# Antibody variants against an Rv0428c-like SH3 domain

A phenylalanine just beyond a short loop marks this binding site, where it meets both the heavy and light chains of an antibody Fv. The target is a histone acetyltransferase Rv0428c-like SH3 domain-containing protein from Actinomycetes, possibly represented here by one domain. All structures and changes in binding come from computation, not experiment.

Target sequence: MNPGLGARLNITITPSDVGKRVTTRRRVPEGFRDAVGRLEFWRDGVLGVRKRDGTLVEIPQETLAAAKVVPG

Starting design: VH: EVQLVQSGAEVKKPGSSVKVSCKASGGTFSTSDISWVRQAPGQGLEWMGVIILIFDALNYAQKFQGRVTITADESTSTAYMELSSLRSEDTAVYYCARSESSVSGRTSWGQGTLVTVSS VL: NFMLTQPHSVSESPGKTVTISCTRSSGNIGNFSVQWYQQRPGSAPTTVIYEYKKRLSGVPDRFSGSIDSSSNSASLTISGLKTEDEADYYCQSIDLITIQYVFGGGTKLTVL

Here is the predicted structure of the unmutated complex.
Amino acid sequence: MNPGLGARLNITITPSDVGKRVTTRRRVPEGFRDAVGRLEFWRDGVLGVRKRDGTLVEIPQETLAAAKVVPG
Amino acid sequence: EVQLVQSGAEVKKPGSSVKVSCKASGGTFSTSDISWVRQAPGQGLEWMGVIILIFDALNYAQKFQGRVTITADESTSTAYMELSSLRSEDTAVYYCARSESSVSGRTSWGQGTLVTVSS
Amino acid sequence: NFMLTQPHSVSESPGKTVTISCTRSSGNIGNFSVQWYQQRPGSAPTTVIYEYKKRLSGVPDRFSGSIDSSSNSASLTISGLKTEDEADYYCQSIDLITIQYVFGGGTKLTVL
């Protein structure tokens, strides 16, 4: 028994968090990729995260391993 | 440019605990994944666990569940690994390894900390 | 959970080419990132290859990585062998679902 341990990466955002700053981690063949920025949309199983450099990262929901709202 | 400096060698008795520190400089600590890996004399690398700082997440190798505790202090950019109930087979060099969360697998290694467990 | 199997040792003469294999026991090697680390005697490991074939900055281009889906393996190839390449080499991968890091058993490279 190991409270609070193990693979505790969680998705704590919902579509109601569109407009907020988030941090996300997704699974890709190369390992993990993170994107931090404004959650611009979450529709049709895809999240859109706009990084500060203007890059839009589109994330299929099924690849998402963790995500949370961050202060900002 | 990322550098990891670990605490010095330790000699411990069976049944005791050891806490090894790993101070990071360069890069952004709060977005790091920090693993602990050990290497017994003449043996290969053995993963112990990881702390994923941006998500406050921990994961341990099953072999070490219940005996290992990995923590971090963001104010000092330092990660810690504590191993309890030490036995002679825990004699090893303990390494911390840091990867940036945006490019997993691109890993920097600390210099290692020899922990000797002897009666 | 899975294992990564490497040969225990390989040897070759200076100037020649050596290939070190890393065979994954289950799951497709191409779906999970593979890293390669070099460890010289008495030293900490250093990263040589990440994400199958990307060289870390400062690593000579005579080091290369590859994968072979039919044998479910990754390989580290070192051409133009130098005596300084004598080291232990480890492959490593991750189970991205359970967040378990797995190292191969290591390969001692001797340059004769």

Numbering is sequential along each chain. Each round mutates the parent sequence, the best design so far, and is compared with it.

## The heavy loops and the light-chain flank

Round 1 changes A to E at heavy position 57 and K to D at light position 54, and the predicted effect is negative. In the parent sequence, heavy A57 (CDR-H2) rests against target L9, while light K54 (CDR-L2) lies near the similarly charged target R33. The variant cannot be placed reliably on the target, so its contacts are unknown. A carboxylate beside leucine may cost more than relieving the repulsion gains.

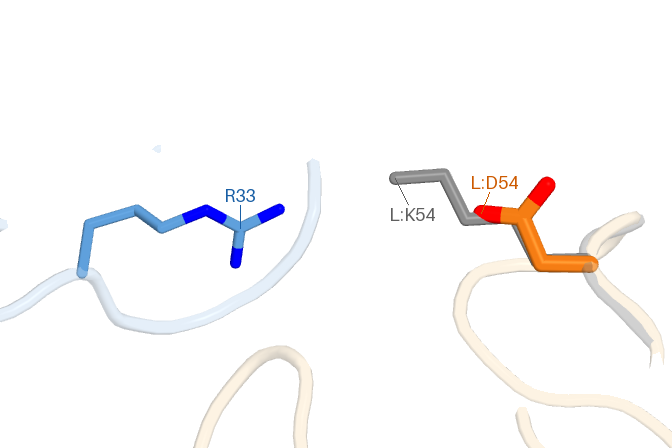
K to D at light position 54 is overlaid on the parent pose near target R33, with the old side chain gray, the new one orange and target residues blue. The close-ups each come from a single predicted structure, whose polar contacts are dashed; a bond that most other predictions lack is treated as absent in the text.

Round 2, D to S at heavy position 33, is predicted to diminish binding. This CDR-H1 aspartate forms a salt bridge with R25 on a target strand. The variant's pose is uncertain, but a short, neutral serine cannot replace that charge pairing, which probably explains the loss.

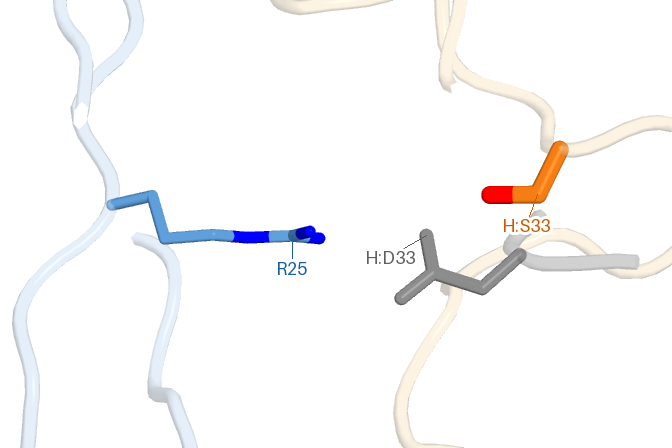
D to S at heavy position 33 is shown with target R25.

In round 3, N becomes Y at heavy position 59, and predicted affinity falls. The CDR-H2 asparagine only grazes target G6 and A7. A bulky ring may crowd this loop, although there is no dependable structure to confirm it.

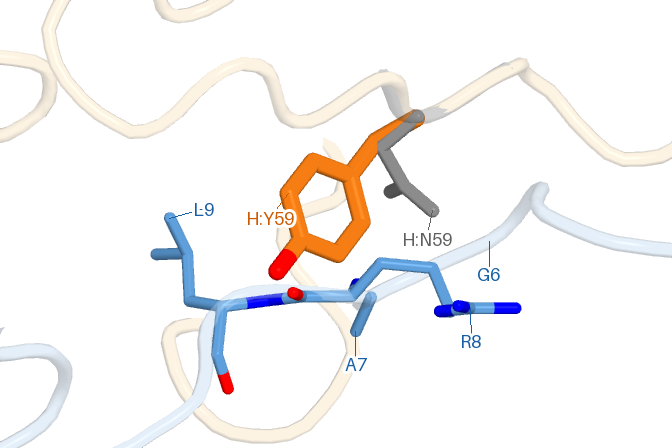
N to Y at heavy position 59 is overlaid on the parent pose beside target G6 to L9.

Round 4 pairs E to W at light position 51 with L to I at light position 96, with a negative predicted effect. Light E51 (CDR-L2) lies against target E30 and forms a salt bridge with target R33. Light L96 (CDR-L3) nestles among target R27, G31 and F32. The new contacts are unresolved, and either the lost charge or the altered branching could be responsible.

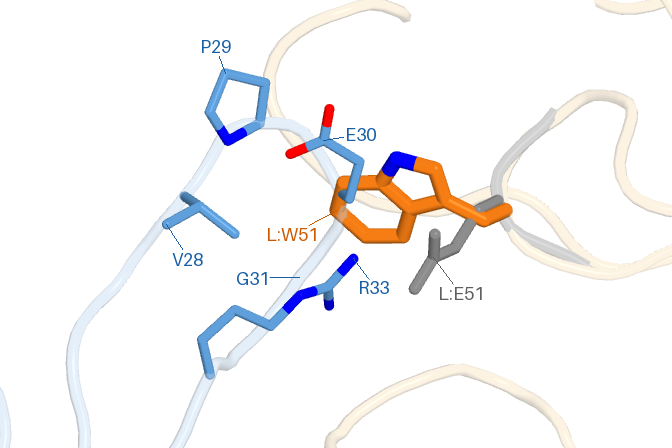
E to W at light position 51 is overlaid on the parent pose near target P29, E30 and R33.

Round 5 changes A to T at heavy position 57, and predicted affinity falls. No trustworthy pose emerges. Together with round 1, this suggests that the space beside target L9 suits a small nonpolar side chain better than a larger polar one.

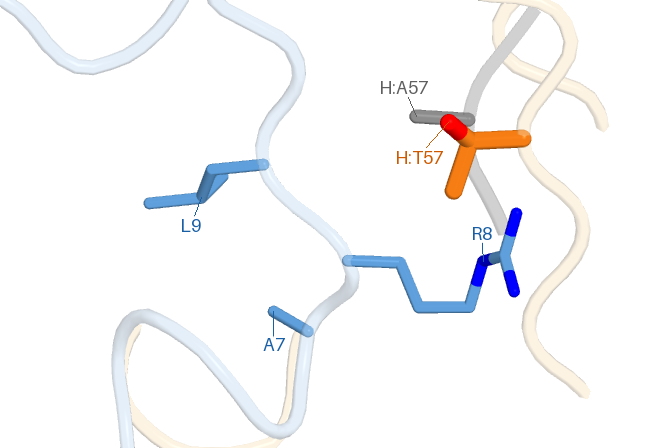
A to T at heavy position 57 appears with target A7, R8 and L9.

Round 6 combines L to D at heavy position 58 with S to D at light position 33, and is predicted to diminish binding. Heavy L58 contacts target L5, while light S33 (CDR-L1) hydrogen-bonds to the backbone of target P29 and E30. The variant's placement is unclear, but it plausibly sacrifices a hydrophobic contact and brings a repulsive charge toward target E30.

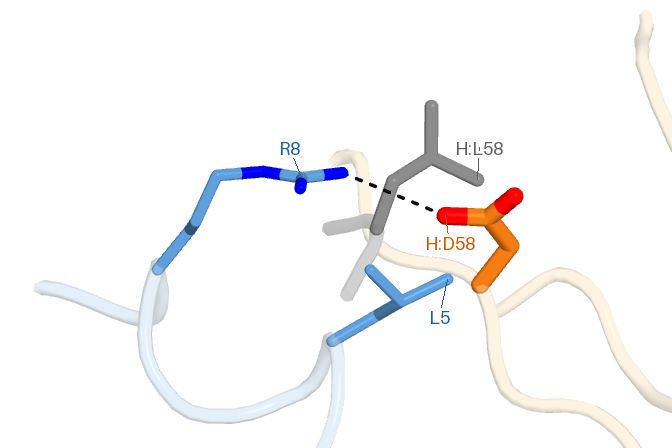
L to D at heavy position 58 is shown with target L5 and R8.

Round 7 introduces F to Q at heavy position 55 and E to Q at light position 51. The predicted effect is negative. Heavy F55 (CDR-H2) covers a patch formed by target L9, T23, T24, R25, A66 and A67. Glutamine offers neither that broad ring nor the charge that pairs light E51 with target R33. Either loss may matter, and the variant has no reliable pose.

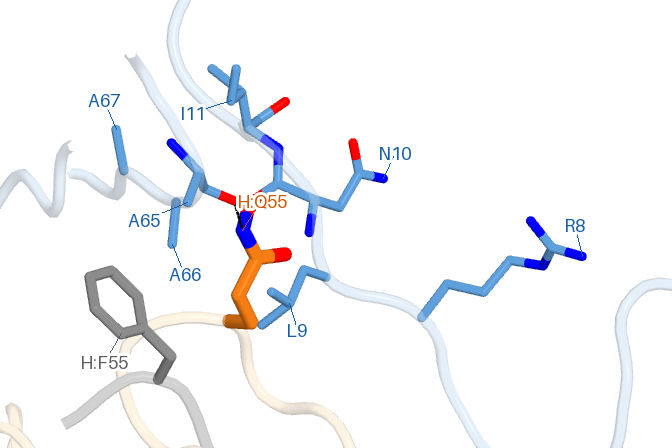
F to Q at heavy position 55 appears with target residues including L9, A66 and A67.

In round 8, N to S at heavy position 59 accompanies N to V at light position 31, and predicted affinity falls. Both asparagines are peripheral, the light one (CDR-L1) just brushing target P29. These faint contacts do not explain the result, and the new ones are unknown.

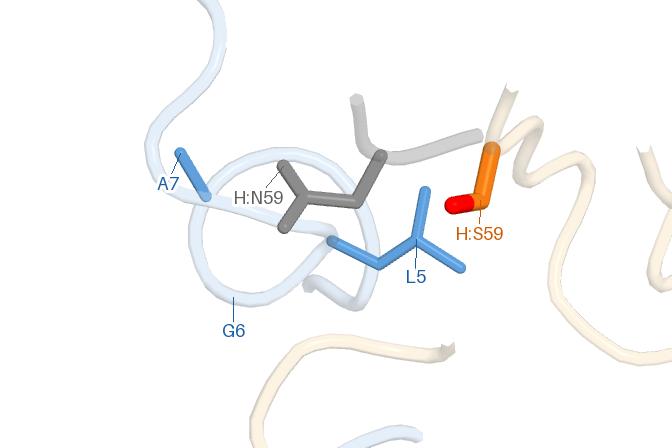
N to S at heavy position 59 is shown with target L5, G6 and A7.

Round 9, N to D at heavy position 59 with S to F at light position 33, is predicted to diminish binding. Light S33 sits close against the target loop at P29 and E30, where phenylalanine may not fit. With paired mutations and an unsettled pose, that reading is tentative.

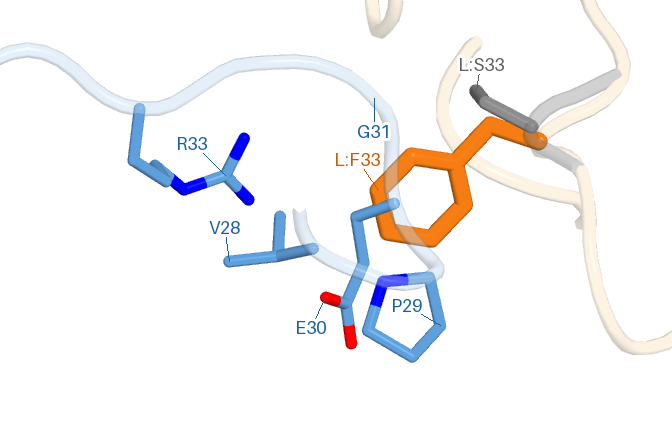
S to F at light position 33 is overlaid on the parent pose near target P29, E30 and G31.

Round 10 changes I to D at heavy position 52 and E to R at light position 51, and predicted affinity falls. Heavy I52 (CDR-H2) leans on target L9, a poor partner for aspartate, and arginine would turn the attraction to target R33 into repulsion. Both explanations rely on the parent structure, as the variant's is uncertain.

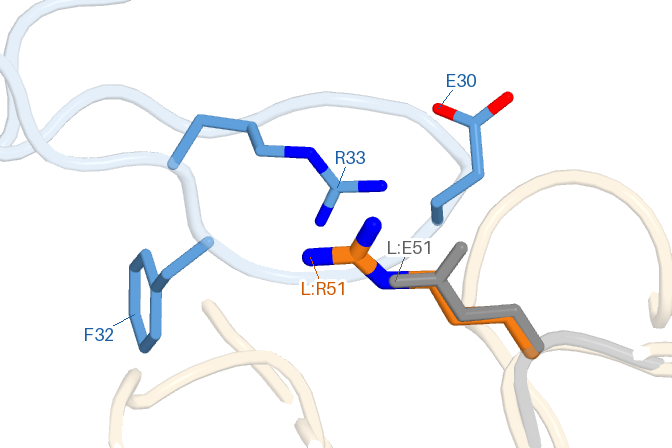
E to R at light position 51 is overlaid on the parent pose near target E30, F32 and R33.

Round 11 joins D to G at heavy position 33 with L to F at light position 96, and the predicted effect is negative. No binding mode is well defined. Glycine forfeits the salt bridge to target R25, echoing round 2, and the larger ring may crowd target R27 and F32. The starting design remains the parent sequence.

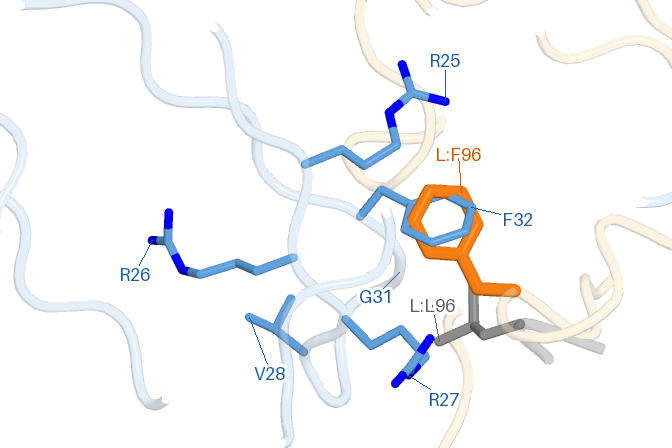
L to F at light position 96 is overlaid on the parent pose near target R27, G31 and F32.

## CDR-H3 and the target loops

Round 12 changes S to D at heavy position 102, and predicted affinity rises. The CDR-H3 serine lightly touches target R33 and D34, and aspartate stays similarly marginal while also reaching target F32. Elsewhere, heavy I54 gains contact with target V36, and light Y52 with target E30. The local contacts do not explain the gain, which may reflect a shift in how the Fv sits. The mutation is carried forward.

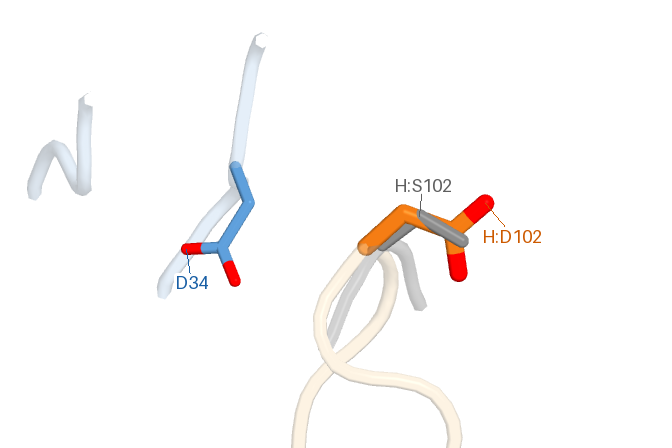
S to D at heavy position 102 is shown with target D34.

Round 13 combines N to D at heavy position 59 with S to G at light position 33, and is predicted to boost binding. Heavy D59 trades a glancing contact with target A7 for a salt bridge to target R8. Light S33 only skims target E30 and G31 in this parent sequence, whereas light G33 and its neighbour F32 both form backbone hydrogen bonds with target P29.

Heavy A57 also gains contact with target L9, and heavy L58 a backbone hydrogen bond with target A7, while heavy I54 loses target V36. The contrast with round 9 suggests that a small residue at light position 33 lets the backbones approach, although the parent sequences differ. Both mutations are kept.

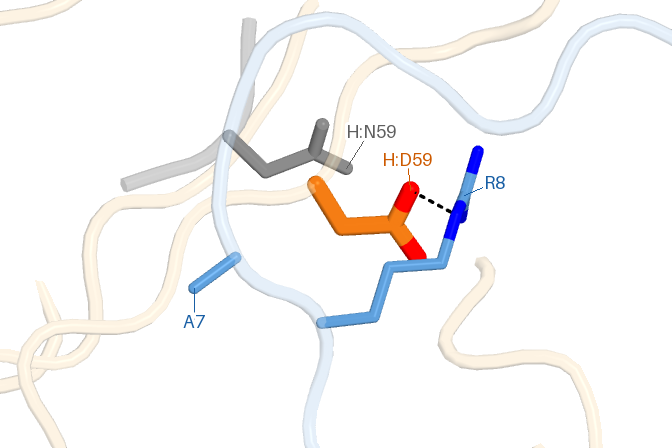
N to D at heavy position 59 appears with target A7 and R8.

## CDR-H2 on the target strands and adjoining loop

In round 14, I to L at heavy position 54 and I to Y at light position 97 have a positive predicted effect. Heavy L54 keeps isoleucine's contact with target T23 and adds target D34. Light Y97 (CDR-L3) lies against target R27, where isoleucine has no consistent contact in the parent sequence. Light I99 gains target F32, and heavy F55 loses a contact with target K68. Leucine's shape or the affinity of aromatic rings for arginine could explain the predicted gain, and both mutations enter the parent sequence.

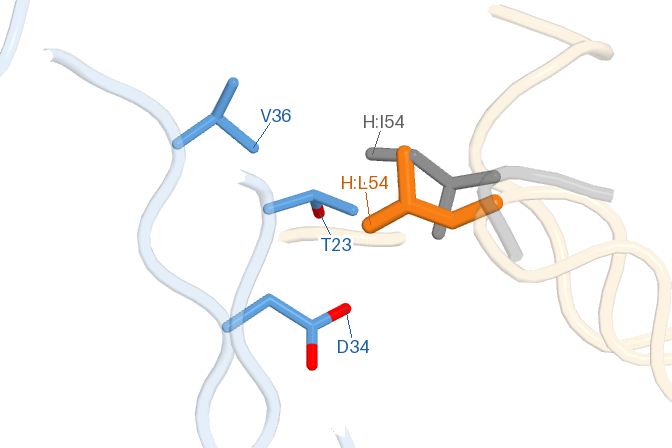
I to L at heavy position 54 is shown with target T23, D34 and V36.

Round 15 changes F to E at heavy position 55 and Y to L at light position 52, and predicted affinity falls sharply. Glutamate would put a charge into the patch that phenylalanine covers around target L9 and A66. Light Y52 (CDR-L2) hydrogen-bonds to the backbone of target P29 and rests on target E30, and leucine lacks both its hydroxyl and its ring. The variant has no credible pose, and both losses may contribute.

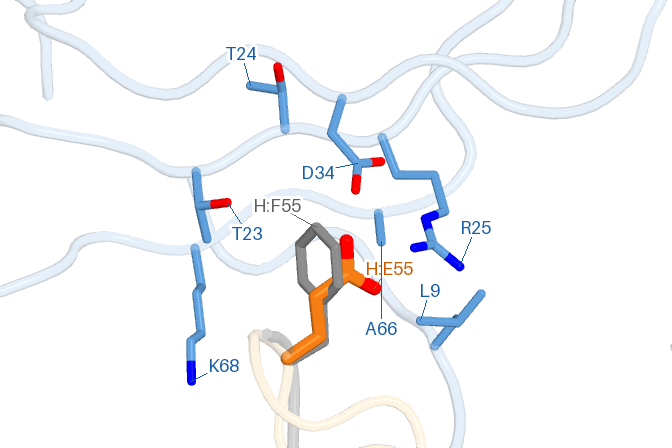
F to E at heavy position 55 is overlaid on the parent pose near target L9, T23, R25 and A66.

Round 16, L to R at heavy position 54 with D to N at heavy position 59, is predicted to boost binding. Heavy R54 gives up contact with target T23 but stays against target D34, now forming a salt bridge, and its backbone hydrogen-bonds to target K68. Heavy N59 loses the salt bridge to target R8 and has no stable partner. The new pairing probably outweighs the lost one, though neither mutation is tested alone. Both are retained.

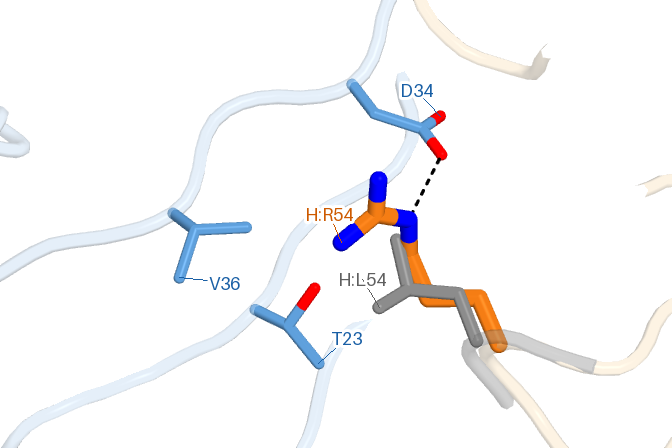
L to R at heavy position 54 appears with target T23, D34 and V36.

Round 17 changes L to S at heavy position 58, and predicted affinity is essentially unchanged. Packing against target G6 gives way to a hydrogen bond with its backbone, and the backbone bond to target A7 persists. Heavy D56 loses its salt bridge to target K68. These changes may roughly cancel, and the parent sequence keeps leucine.

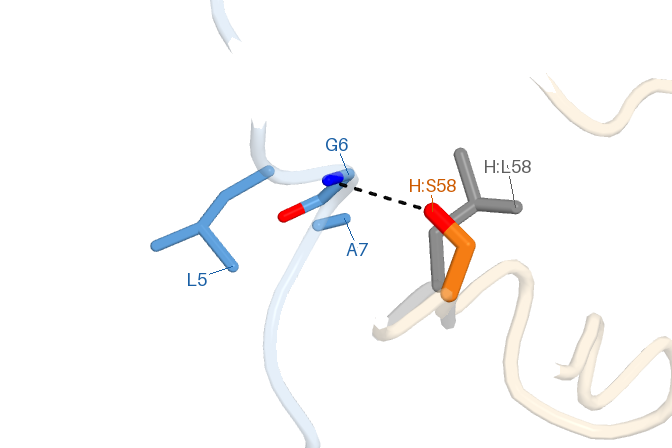
L to S at heavy position 58 is shown with target L5, G6 and A7.

## The interface as a whole

The best design comes from round 16. It differs from the start by I to R at heavy position 54, S to D at heavy position 102, S to G at light position 33 and I to Y at light position 97. Its predicted binding is far better than the start's, and its interface is confidently modelled.

Final design: VH: EVQLVQSGAEVKKPGSSVKVSCKASGGTFSTSDISWVRQAPGQGLEWMGVIILRFDALNYAQKFQGRVTITADESTSTAYMELSSLRSEDTAVYYCARSESDVSGRTSWGQGTLVTVSS VL: NFMLTQPHSVSESPGKTVTISCTRSSGNIGNFGVQWYQQRPGSAPTTVIYEYKKRLSGVPDRFSGSIDSSSNSASLTISGLKTEDEADYYCQSIDLYTIQYVFGGGTKLTVL

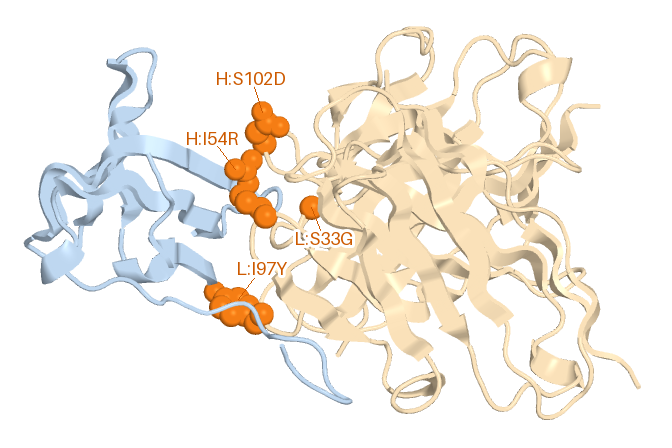
The final complex shows the target in pale blue, the binder in pale orange and side chains that differ from the start as orange spheres.

The predictions favor a hydrophobic centre, with aromatic heavy F55 on the target strands and heavy I52 and small heavy A57 against target L9. Light L96, Y97 and I99 extend this packing across target R27 and F32. Around it, they favor complementary charges: acidic heavy D33 for target R25, basic heavy R54 for target D34 and acidic light E51 for target R33. Light G33 and Y52 suit the backbone around target P29, and heavy D102 is favored for less clear reasons.

Heavy position 58 accepts leucine or serine, and the salt bridge to target R8 appears dispensable. The predictions disfavor removing the acid at heavy position 33, enlarging heavy position 57 or placing tyrosine at heavy position 59. On the weaker evidence of paired mutations, they also disfavor polar replacements for heavy I52 or F55, loss of the acid at light position 51, and bulk or negative charge at light position 33.